The target was a GIY-YIG nuclease family protein from Phenylobacterium, possibly just one domain of it, with this sequence: MQDFIELLGASGAAYRFRRRLTGTPHLPAAGNYVLVQETASGFKVLTVGASLDLSTLRPPSAARTGRRQSHLFTRLNIARAARTAEHEDLAANYQAARLVTDDA

The starting binder was a nanobody of 124 residues: QVQLQESGGGLVQAGDSLRLSCAASGRTSSIDYVGWFRQAPGKEREFVAGINWGRGYTHYADFVKGRFTISRDNVKNTVYLQMNSLKPEDTAVYYCAALVDFVGTTSSSFYKYWGQGTQVTVSS

Here is the predicted structure of the unmutated complex.
């Protein structure tokens, strides 16, 4: 799995995310995140989220035999207006994903 | 389960146009996104343009600068890349690639289905 992914929003904008490795610390900063699952046909976006503190997210454990591996990707985004706008742009493109806002 | 075949490459002069085609076959109803990538010798594969299969949203790399247009014909299951004002730096092998259950990324490692590639050579 590569260390970065650029996801495309409905507006045509590209957003760069960094893979969060298991066991590595993350800055306690606000931002956007996505959970991506490996599938037989490639990959699937499971969750599109925003968080006030990305360090509270738990990267998925290594998948056991016969189960699909998931990967957590994060993007620092301190300003609430930008974080919300990017979340909505991604959410509009990934409508089948679980959506998580940072106001919960 | 999805097969992709590129066509339309060739040798042209700077300033010329080419239209690349990417014909999809197999389980085409499962396609969510088609992207064009290119790879020049000694360089990494890079995103050129892509199109969302269902809703038709399009995306372009910055270096395209309005010179290329992506479109689709869902009846023919074909995606086109119209390349205008070609430059020698556009010389590369061009690949189409498809995503299933994923609606767009510039990251080539996420695409499972790839065509064989078509060579585009632009002479000065």
């Amino acid at each position: 799995m590569q260390d970065f992914i650029e996801l495309l929003g409905a507006s045509g904008a590209a957003y760069r995310f960094r893979r969060r490795l298991t066991g590595t610390p993350h800055l306690p900063a606000a931002g956007n995140y996505v959970l991506v699952q490996e599938t037989a046909s490639g990959f699937k976006v499971l969750t599109v989220g925003a968080s006030l503190d990305l360090s509270t997210l738990r990267p998925p454990s290594a998948a056991r035999t016969g189960r699909r591996q998931s990967h957590l990707f994060t993007r620092l985004n301190i300003a609430r207006a930008a974080r919300t706008a990017e979340h909505e742009d991604l959410a509009a493109n990934y409508q089948a994903a679980r959506l998580v806002t940072d106001d919960a | 389960q999805v097969q992709l075949q590129e066509s339309g490459g060739g040798l042209v002069q700077a300033g010329d146009s080419l239209r690349l085609s990417c014909a999809a076959s197999g389980r085409t109803s499962s396609i969510d996104y088609v992207g064009w990538f290119r790879q020049a010798p000694g360089k990494e594969r890079e995103f050129v343009a892509g199109i969302n299969w269902g809703r038709g949203y399009t995306h372009y790399a910055d270096f395209v600068k309005g010179r290329f247009t992506i479109s689709r014909d869902n009846v023919k299951n074909t995606v086109y890349l119209q390349m205008n004002s070609l430059k020698p730096e556009d010389t590369a092998v061009y690949y189409c690639a498809a995503l299933v259950d994923f609606v767009g990324t510039t990251s080539s490692s996420f695409y499972k289905y790839w065509g064989q590639g078509t060579q585009v050579t632009v002479s000065s």

The site took in the target's N-terminal stretch from Met1 to about Ala14, much of it strand, a loop and strand from Ala40 to Val45, and a helix end around Asn93 and Tyr94. The nanobody's CDR3 ran alongside target residues 5 to 8 and reached the other two patches, while CDR2 sat near the target's Ala10 and Gly12. Numbering here is sequential along each chain and follows no antibody scheme.

All structures and effects on binding were computed, and none was measured. Each step made one or two changes to the best nanobody so far, which I'll call the reference, and was compared with it.

The first step changed tyrosine 33 to phenylalanine in CDR1 and tyrosine 57 to phenylalanine in CDR2. The modelled interface improved greatly. Tyr33 had only grazed the target's Leu8, whereas Phe33 packed against it. Tyr57 had rested on the target's Ala10, and Phe57 added Leu8, Gly12 and Asn93. Nearby, the nanobody's His59 moved its hydrogen bond from the backbone of target Gly9 to that of Gly12. Shedding the hydroxyls plausibly let the rings settle around an oily leucine, though neither change can be credited alone. Both were kept in the new reference.

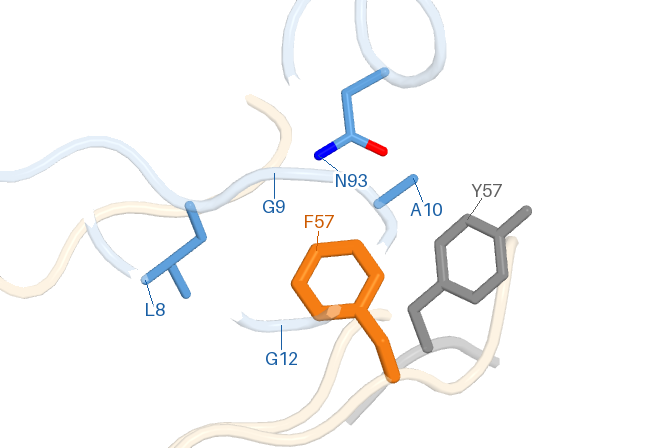
Tyrosine 57 to phenylalanine near target Leu8, Ala10, Gly12 and Asn93, with the old side chain gray, the new one orange and the target's residues blue. Dashes in these pictures mark polar contacts in a single prediction; the text goes by what most predictions agree on, which may be fewer bonds.

Step two changed phenylalanine 110 to leucine in CDR3, and the modelled interface improved. Leucine lay against the same target residues as the ring had, Met1, Ile5 and Phe43, and the nanobody's Lys112 picked up contact with target Ala40. That hardly explains the gain, although a smaller hydrophobic group may fit this patch more comfortably. Leu110 joined the reference.

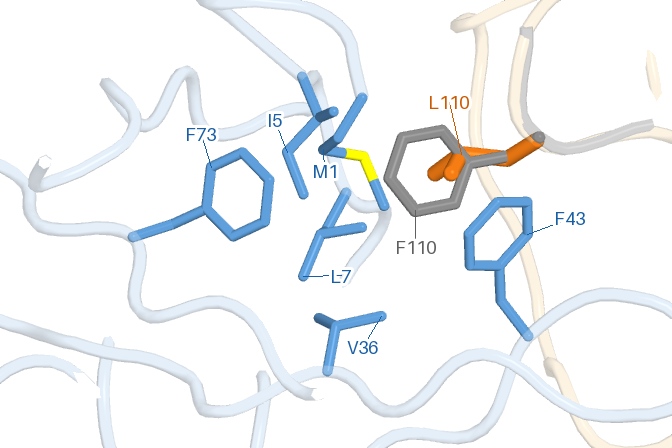
Phenylalanine 110 to leucine, with target Met1, Ile5 and Phe43.

Next came threonine 105 to valine together with serine 109 to threonine, both in CDR3. The modelled interface deteriorated sharply. Thr105 had hydrogen-bonded to the backbone of target Glu6, and Ser109 had touched target Gln2, but the variant could not be placed with confidence. Valine has threonine's shape without its hydroxyl, so the missing bond was a reasonable suspect, with the second change clouding the matter.

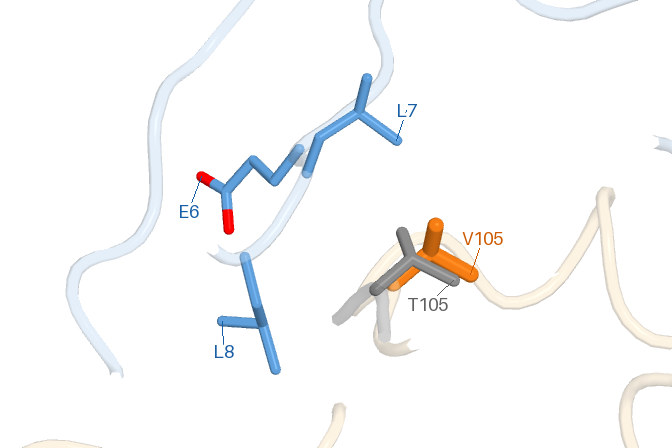
Threonine 105 to valine, beside target Glu6, Leu7 and Leu8.

Step four paired valine 103 to isoleucine with threonine 106 to methionine, and brought a large deterioration in the modelled interface. In the reference, Val103 lay on the target's Asn93 and Tyr94, while Thr106 bonded to target Glu6 through both backbone and side chain. No reliable pose emerged. Extra bulk at either position, or the loss of the hydroxyl, could have been responsible.

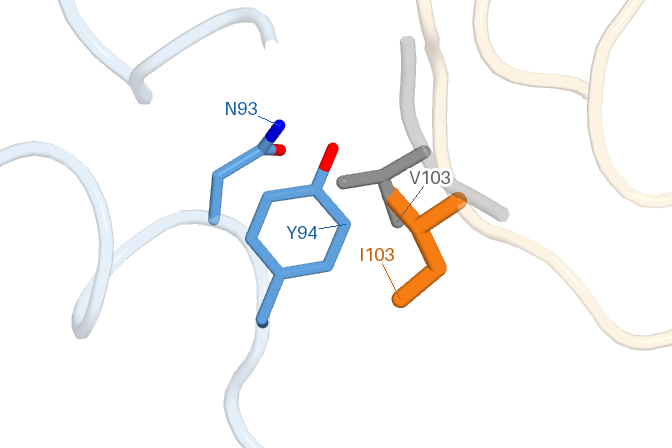
Valine 103 to isoleucine, with target Asn93 and Tyr94.

Changing phenylalanine 57 to tyrosine and serine 107 to arginine also made the modelled interface much worse. Phe57 had covered the target's Leu8, Gly12 and Asn93, and Ser107 had sat against target Ile5 while bonding to the Glu6 backbone. The variant's position was left uncertain. Since the starting design had docked with Tyr57, the long, charged arginine seemed the likelier obstacle.

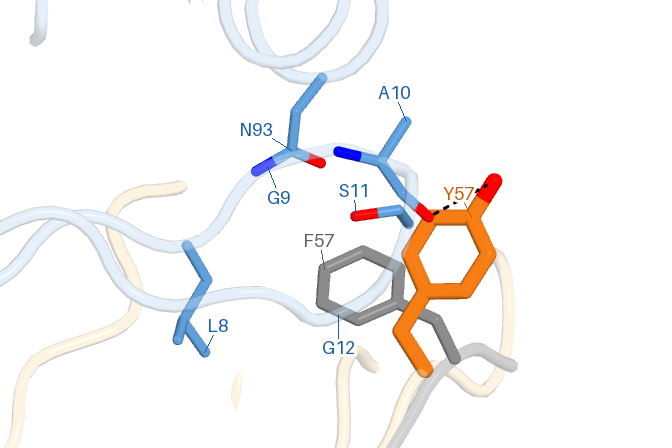
Phenylalanine 57 to tyrosine, near target Leu8, Gly12 and Asn93.

In step six, threonine 106 to valine came with leucine 110 to tryptophan. The modelled interface deteriorated markedly. Val106 kept the backbone pairing with target Glu6 but lost the side-chain hydrogen bond. Trp110 kept the target's Met1, Ile5 and Phe43 and reached Val36 and Phe73 too. Wider contact therefore did not guarantee a better result: the lost polar bond, an oversized ring, or both may have outweighed it.

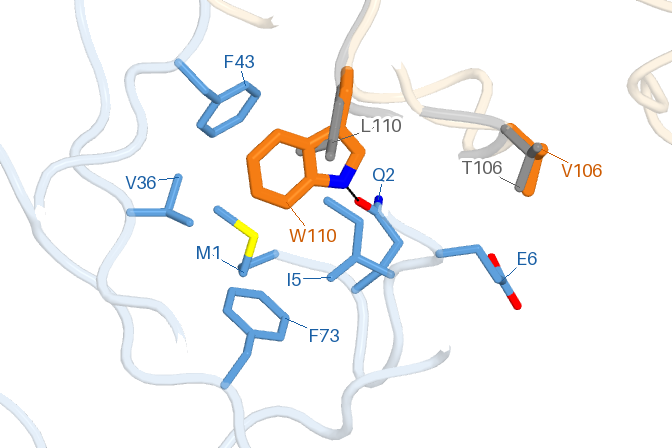
Leucine 110 to tryptophan and threonine 106 to valine, with target Met1, Ile5, Glu6, Val36, Phe43 and Phe73.

Step seven made two CDR3 changes, glycine 104 to aspartate and leucine 110 to methionine, and the modelled interface suffered badly. Gly104 had paired backbone to backbone with target Leu8, and Leu110 had occupied the patch around target Ile5. The variant had no dependable pose. Methionine is a mild substitute for leucine, so I would look first at the charged side chain placed where two backbones met, though the step did not separate them.

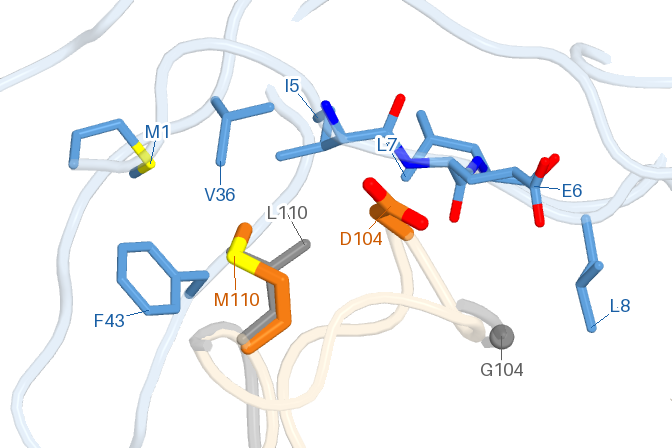
Leucine 110 to methionine and glycine 104 to aspartate, laid onto the earlier design's pose, with target Met1, Ile5, Leu8 and Phe43.

Then came phenylalanine 57 to valine with phenylalanine 102 to tyrosine. Again the modelled interface deteriorated steeply. Phe102, in CDR3, had nestled among the target's Leu7, Phe43, Lys44 and Val45, and Phe57 had lain across Leu8. With one ring removed and the other made more polar, two hydrophobic contacts were disturbed at once, and no convincing arrangement was found.

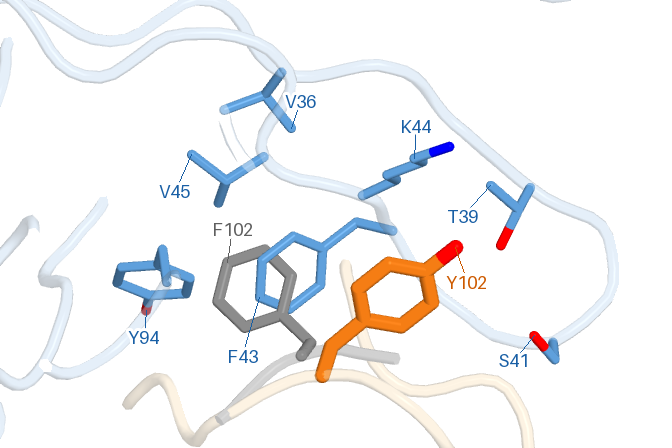
Phenylalanine 102 to tyrosine, with target Phe43, Lys44, Val45 and Tyr94.

Step nine changed only threonine 105 to isoleucine, which made the modelled interface far worse. Isoleucine could not supply the hydrogen bond to the target's Glu6 backbone, and the nanobody no longer docked confidently. Like valine before it, it kept the branched shape and lacked the hydroxyl, which suggested that the hydroxyl was what mattered.

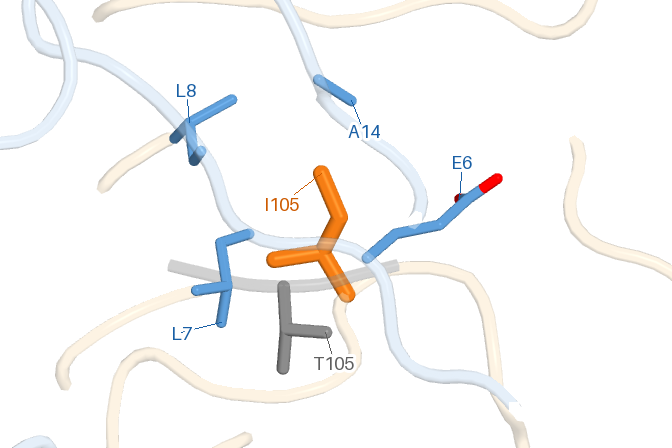
Threonine 105 to isoleucine, near target Glu6, Leu7, Leu8 and Ala14.

Serine 107 to tryptophan, also made alone, caused a severe deterioration of the modelled interface. The serine had fitted against target Ile5 and bonded to the Glu6 backbone, whereas the variant found no settled position. A large double ring probably had no room so close to the target's strand.

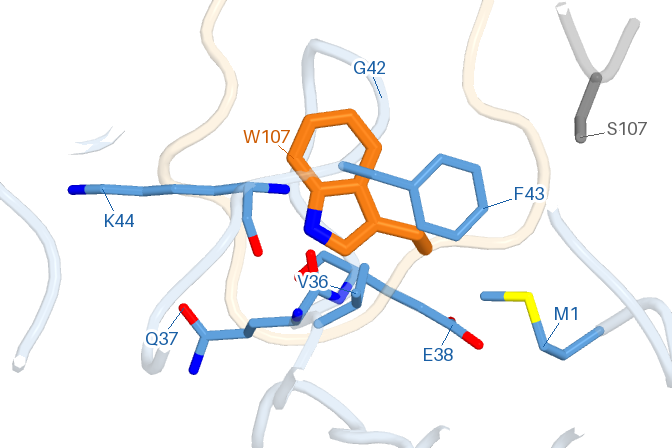
Serine 107 to tryptophan, laid onto the earlier design's pose, with target Met1, Val36, Phe43 and Lys44.

Step eleven took phenylalanine 102 to tyrosine by itself. The modelled interface deteriorated heavily, and no trustworthy pose remained. One added hydroxyl was thus enough, without any change at 57. The ring's pocket, lined by the target's Leu7, Phe43 and Val45, presumably offered that hydroxyl too little space or no partner to make up for leaving water.

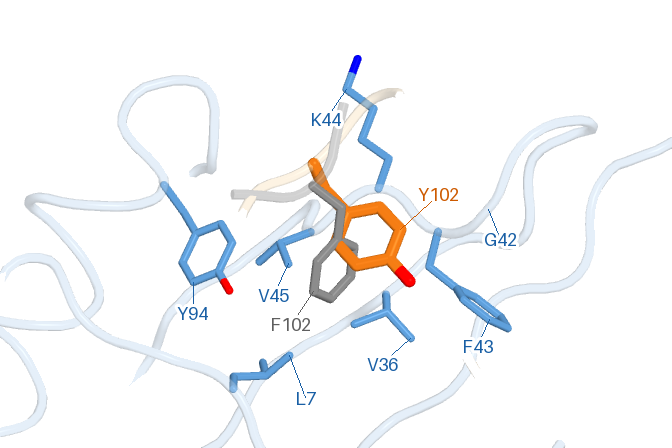
Phenylalanine 102 to tyrosine, among target Leu7, Phe43, Lys44, Val45 and Tyr94.

With valine 100 to arginine, early in CDR3, the modelled interface became much poorer. Val100 had leaned on target Ser41, and the variant could not be located reliably. So modest a contact says little about why, although a long, charged side chain might crowd the target or reshape the nanobody's own loop.

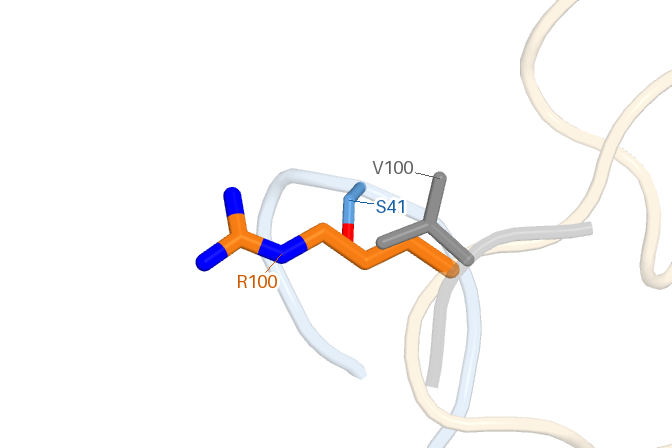
Valine 100 to arginine, beside target Ser41.

Step thirteen changed serine 107 to methionine, and the modelled interface deteriorated substantially. Methionine spread over the target's Gln2, Phe4, Ile5 and Glu6, but serine's hydrogen bond to the Glu6 backbone disappeared. So did the neighbouring Thr106's backbone bond to that residue, and the nanobody's Leu110 lost touch with target Met1. The larger side chain appeared to gain its packing by prying the loop off the strand.

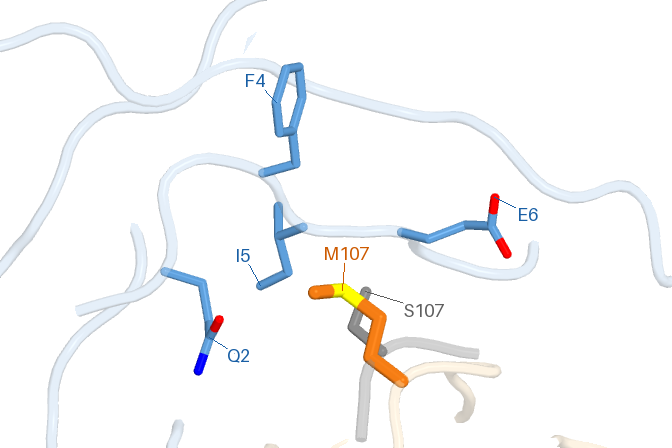
Serine 107 to methionine, with target Gln2, Phe4, Ile5 and Glu6.

Phenylalanine 102 to isoleucine and serine 107 to lysine came next, with a large deterioration in the modelled interface and no credible pose. Isoleucine was hydrophobic but may not have filled the ring's space between target Leu7 and Val45. Lysine put another long side chain where serine had bonded to the target's backbone. Either might have sufficed.

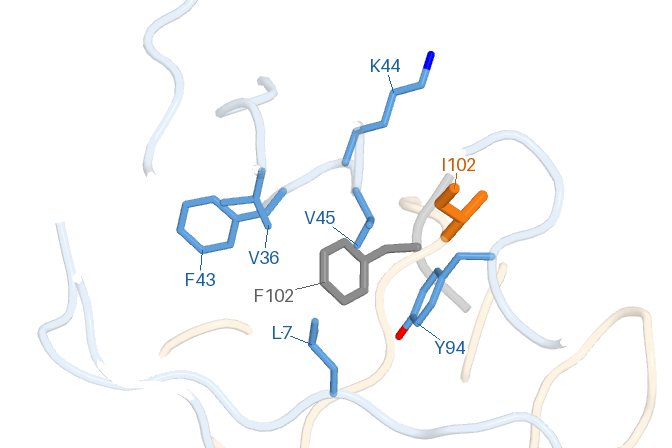
Phenylalanine 102 to isoleucine, with target Leu7, Phe43, Lys44 and Val45.

Step fifteen changed threonine 58 to alanine in CDR2. The modelled interface deteriorated greatly. Thr58 had merely brushed target Gly12, and alanine made no lasting contact. Next door, however, Phe57 lost its hold on the target's Leu8, Gly12 and Asn93. That apparently outweighed new contacts from the nanobody's Phe102 and Gly104 to target Tyr94. Thr58 may have served to keep its aromatic neighbour in position.

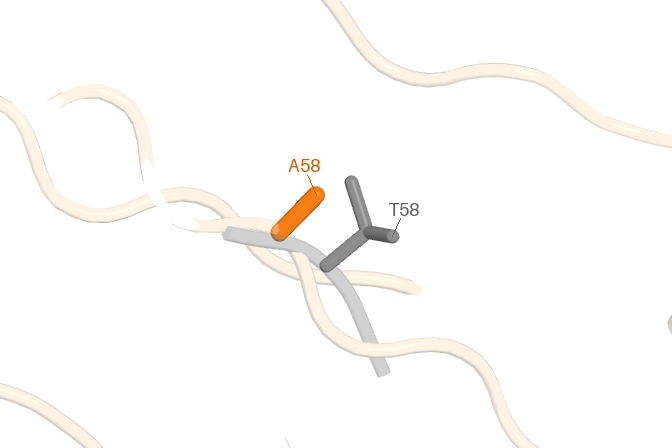
Threonine 58 to alanine, with no target residue close enough to be drawn.

Step sixteen combined arginine 55 to tryptophan in CDR2 with threonine 105 to methionine. The modelled interface came out far worse. Arg55 had hydrogen-bonded to the backbone of target Ala92, and Thr105 to that of Glu6, and the variant's placement was unreliable. Losing the hydroxyl at 105 fitted the earlier pattern, so little could be concluded about position 55.

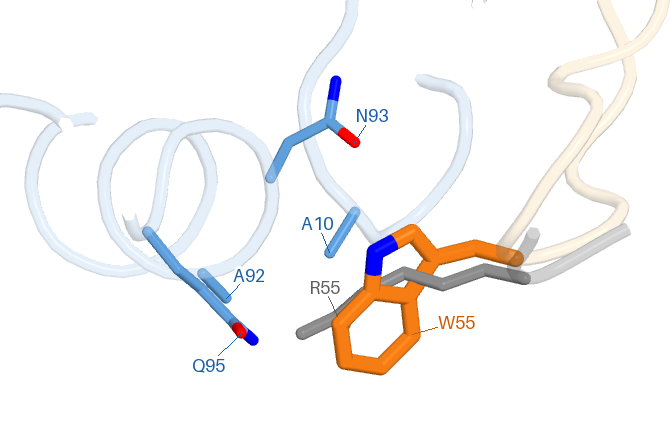
Arginine 55 to tryptophan, near target Ala92, Asn93 and Gln95.

Changing phenylalanine 33 to methionine along with serine 107 to asparagine sent the modelled interface into a steep decline, without a well-defined pose. The ring that had packed on target Leu8 became a flexible chain. Asparagine could still form hydrogen bonds, but may have been too large for serine's place beside target Ile5 and Glu6. Their separate effects remained unknown.

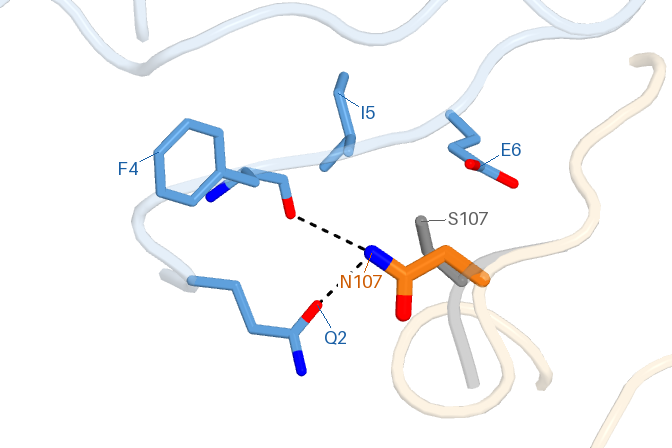
Serine 107 to asparagine, with target Gln2, Phe4, Ile5 and Glu6.

Step eighteen brought arginine 55 to glutamate and glycine 104 to aspartate, and the modelled interface deteriorated drastically. No confident docking was obtained. Glutamate could not donate arginine's hydrogen bond to the target's Ala92 backbone, while aspartate again intruded where glycine had paired with target Leu8. Both also added negative charge facing a site that included Glu6, though neither was tested alone.

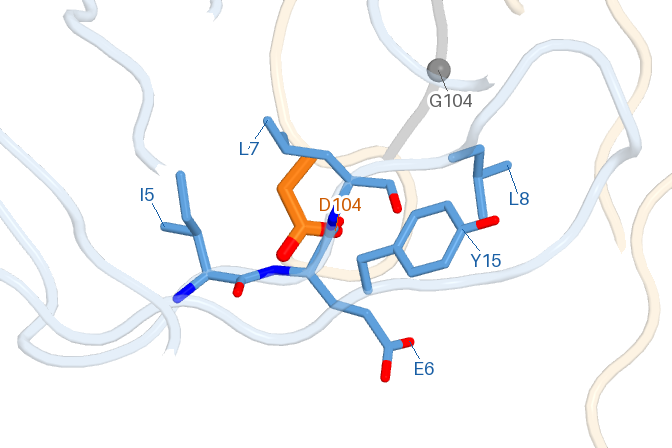
Glycine 104 to aspartate, laid onto the earlier design's pose, with target Glu6, Leu7 and Leu8.

Step nineteen changed valine 103 to glycine, and the modelled interface improved. Valine's packing on the target's Asn93 and Tyr94 gave way to a hydrogen bond from the glycine backbone to Asn93. On either side, the nanobody's Phe102 gained contact with Tyr94 and Gly104 gained a backbone bond to it. Removing the side chain probably let the loop draw closer, consistent with the poor showing of the variant carrying isoleucine here. Gly103 was kept.

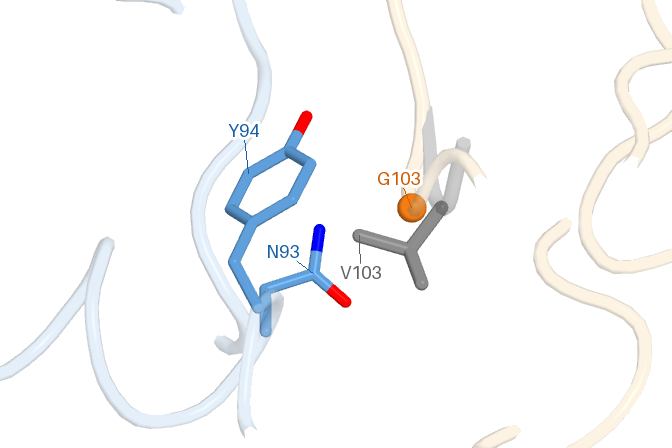
Valine 103 to glycine, with target Asn93 and Tyr94.

That design was the best overall, carrying Phe33, Phe57, Gly103 and Leu110. Its modelled interface was confidently predicted and far better than the starting one, although whether it really binds is unknown.

Its sequence was: QVQLQESGGGLVQAGDSLRLSCAASGRTSSIDFVGWFRQAPGKEREFVAGINWGRGFTHYADFVKGRFTISRDNVKNTVYLQMNSLKPEDTAVYYCAALVDFGGTTSSSLYKYWGQGTQVTVSS

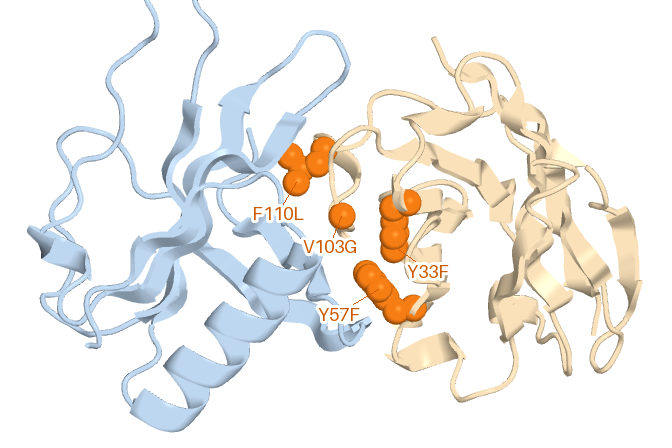
The whole final complex, with the target pale blue, the nanobody pale orange and the side chains that differ from the start as orange spheres.

So what does this target want from a binder? Above all, the predictions favored a CDR3 lying close along the target's strand from Ile5 to Leu8. That meant small hydroxyl side chains, the nanobody's Thr105, Thr106 and Ser107, bonding to target Glu6, with Gly104 pairing against Leu8 and Gly103 letting the backbone approach Asn93. The evidence was firmest at 105 and 107, where single changes were tested.

Around those hydrogen bonds, the predictions favored hydrophobic groups of the right size: phenylalanine at 102 for the target's Leu7, Phe43 and Val45 pocket, leucine at 110 for its Met1, Ile5 and Phe43 patch, and phenylalanines at 33 and 57, supported as a pair, around its Leu8. They also favored keeping the nanobody's Thr58 and Val100, despite their slight contacts.

What they disfavored was a hydroxyl on the ring at 102, a purely hydrophobic side chain at 105, anything larger than serine at 107 and, less certainly, aspartate at 104. In these models, extra packing did not make up for losing hydrogen bonds to the target's strand.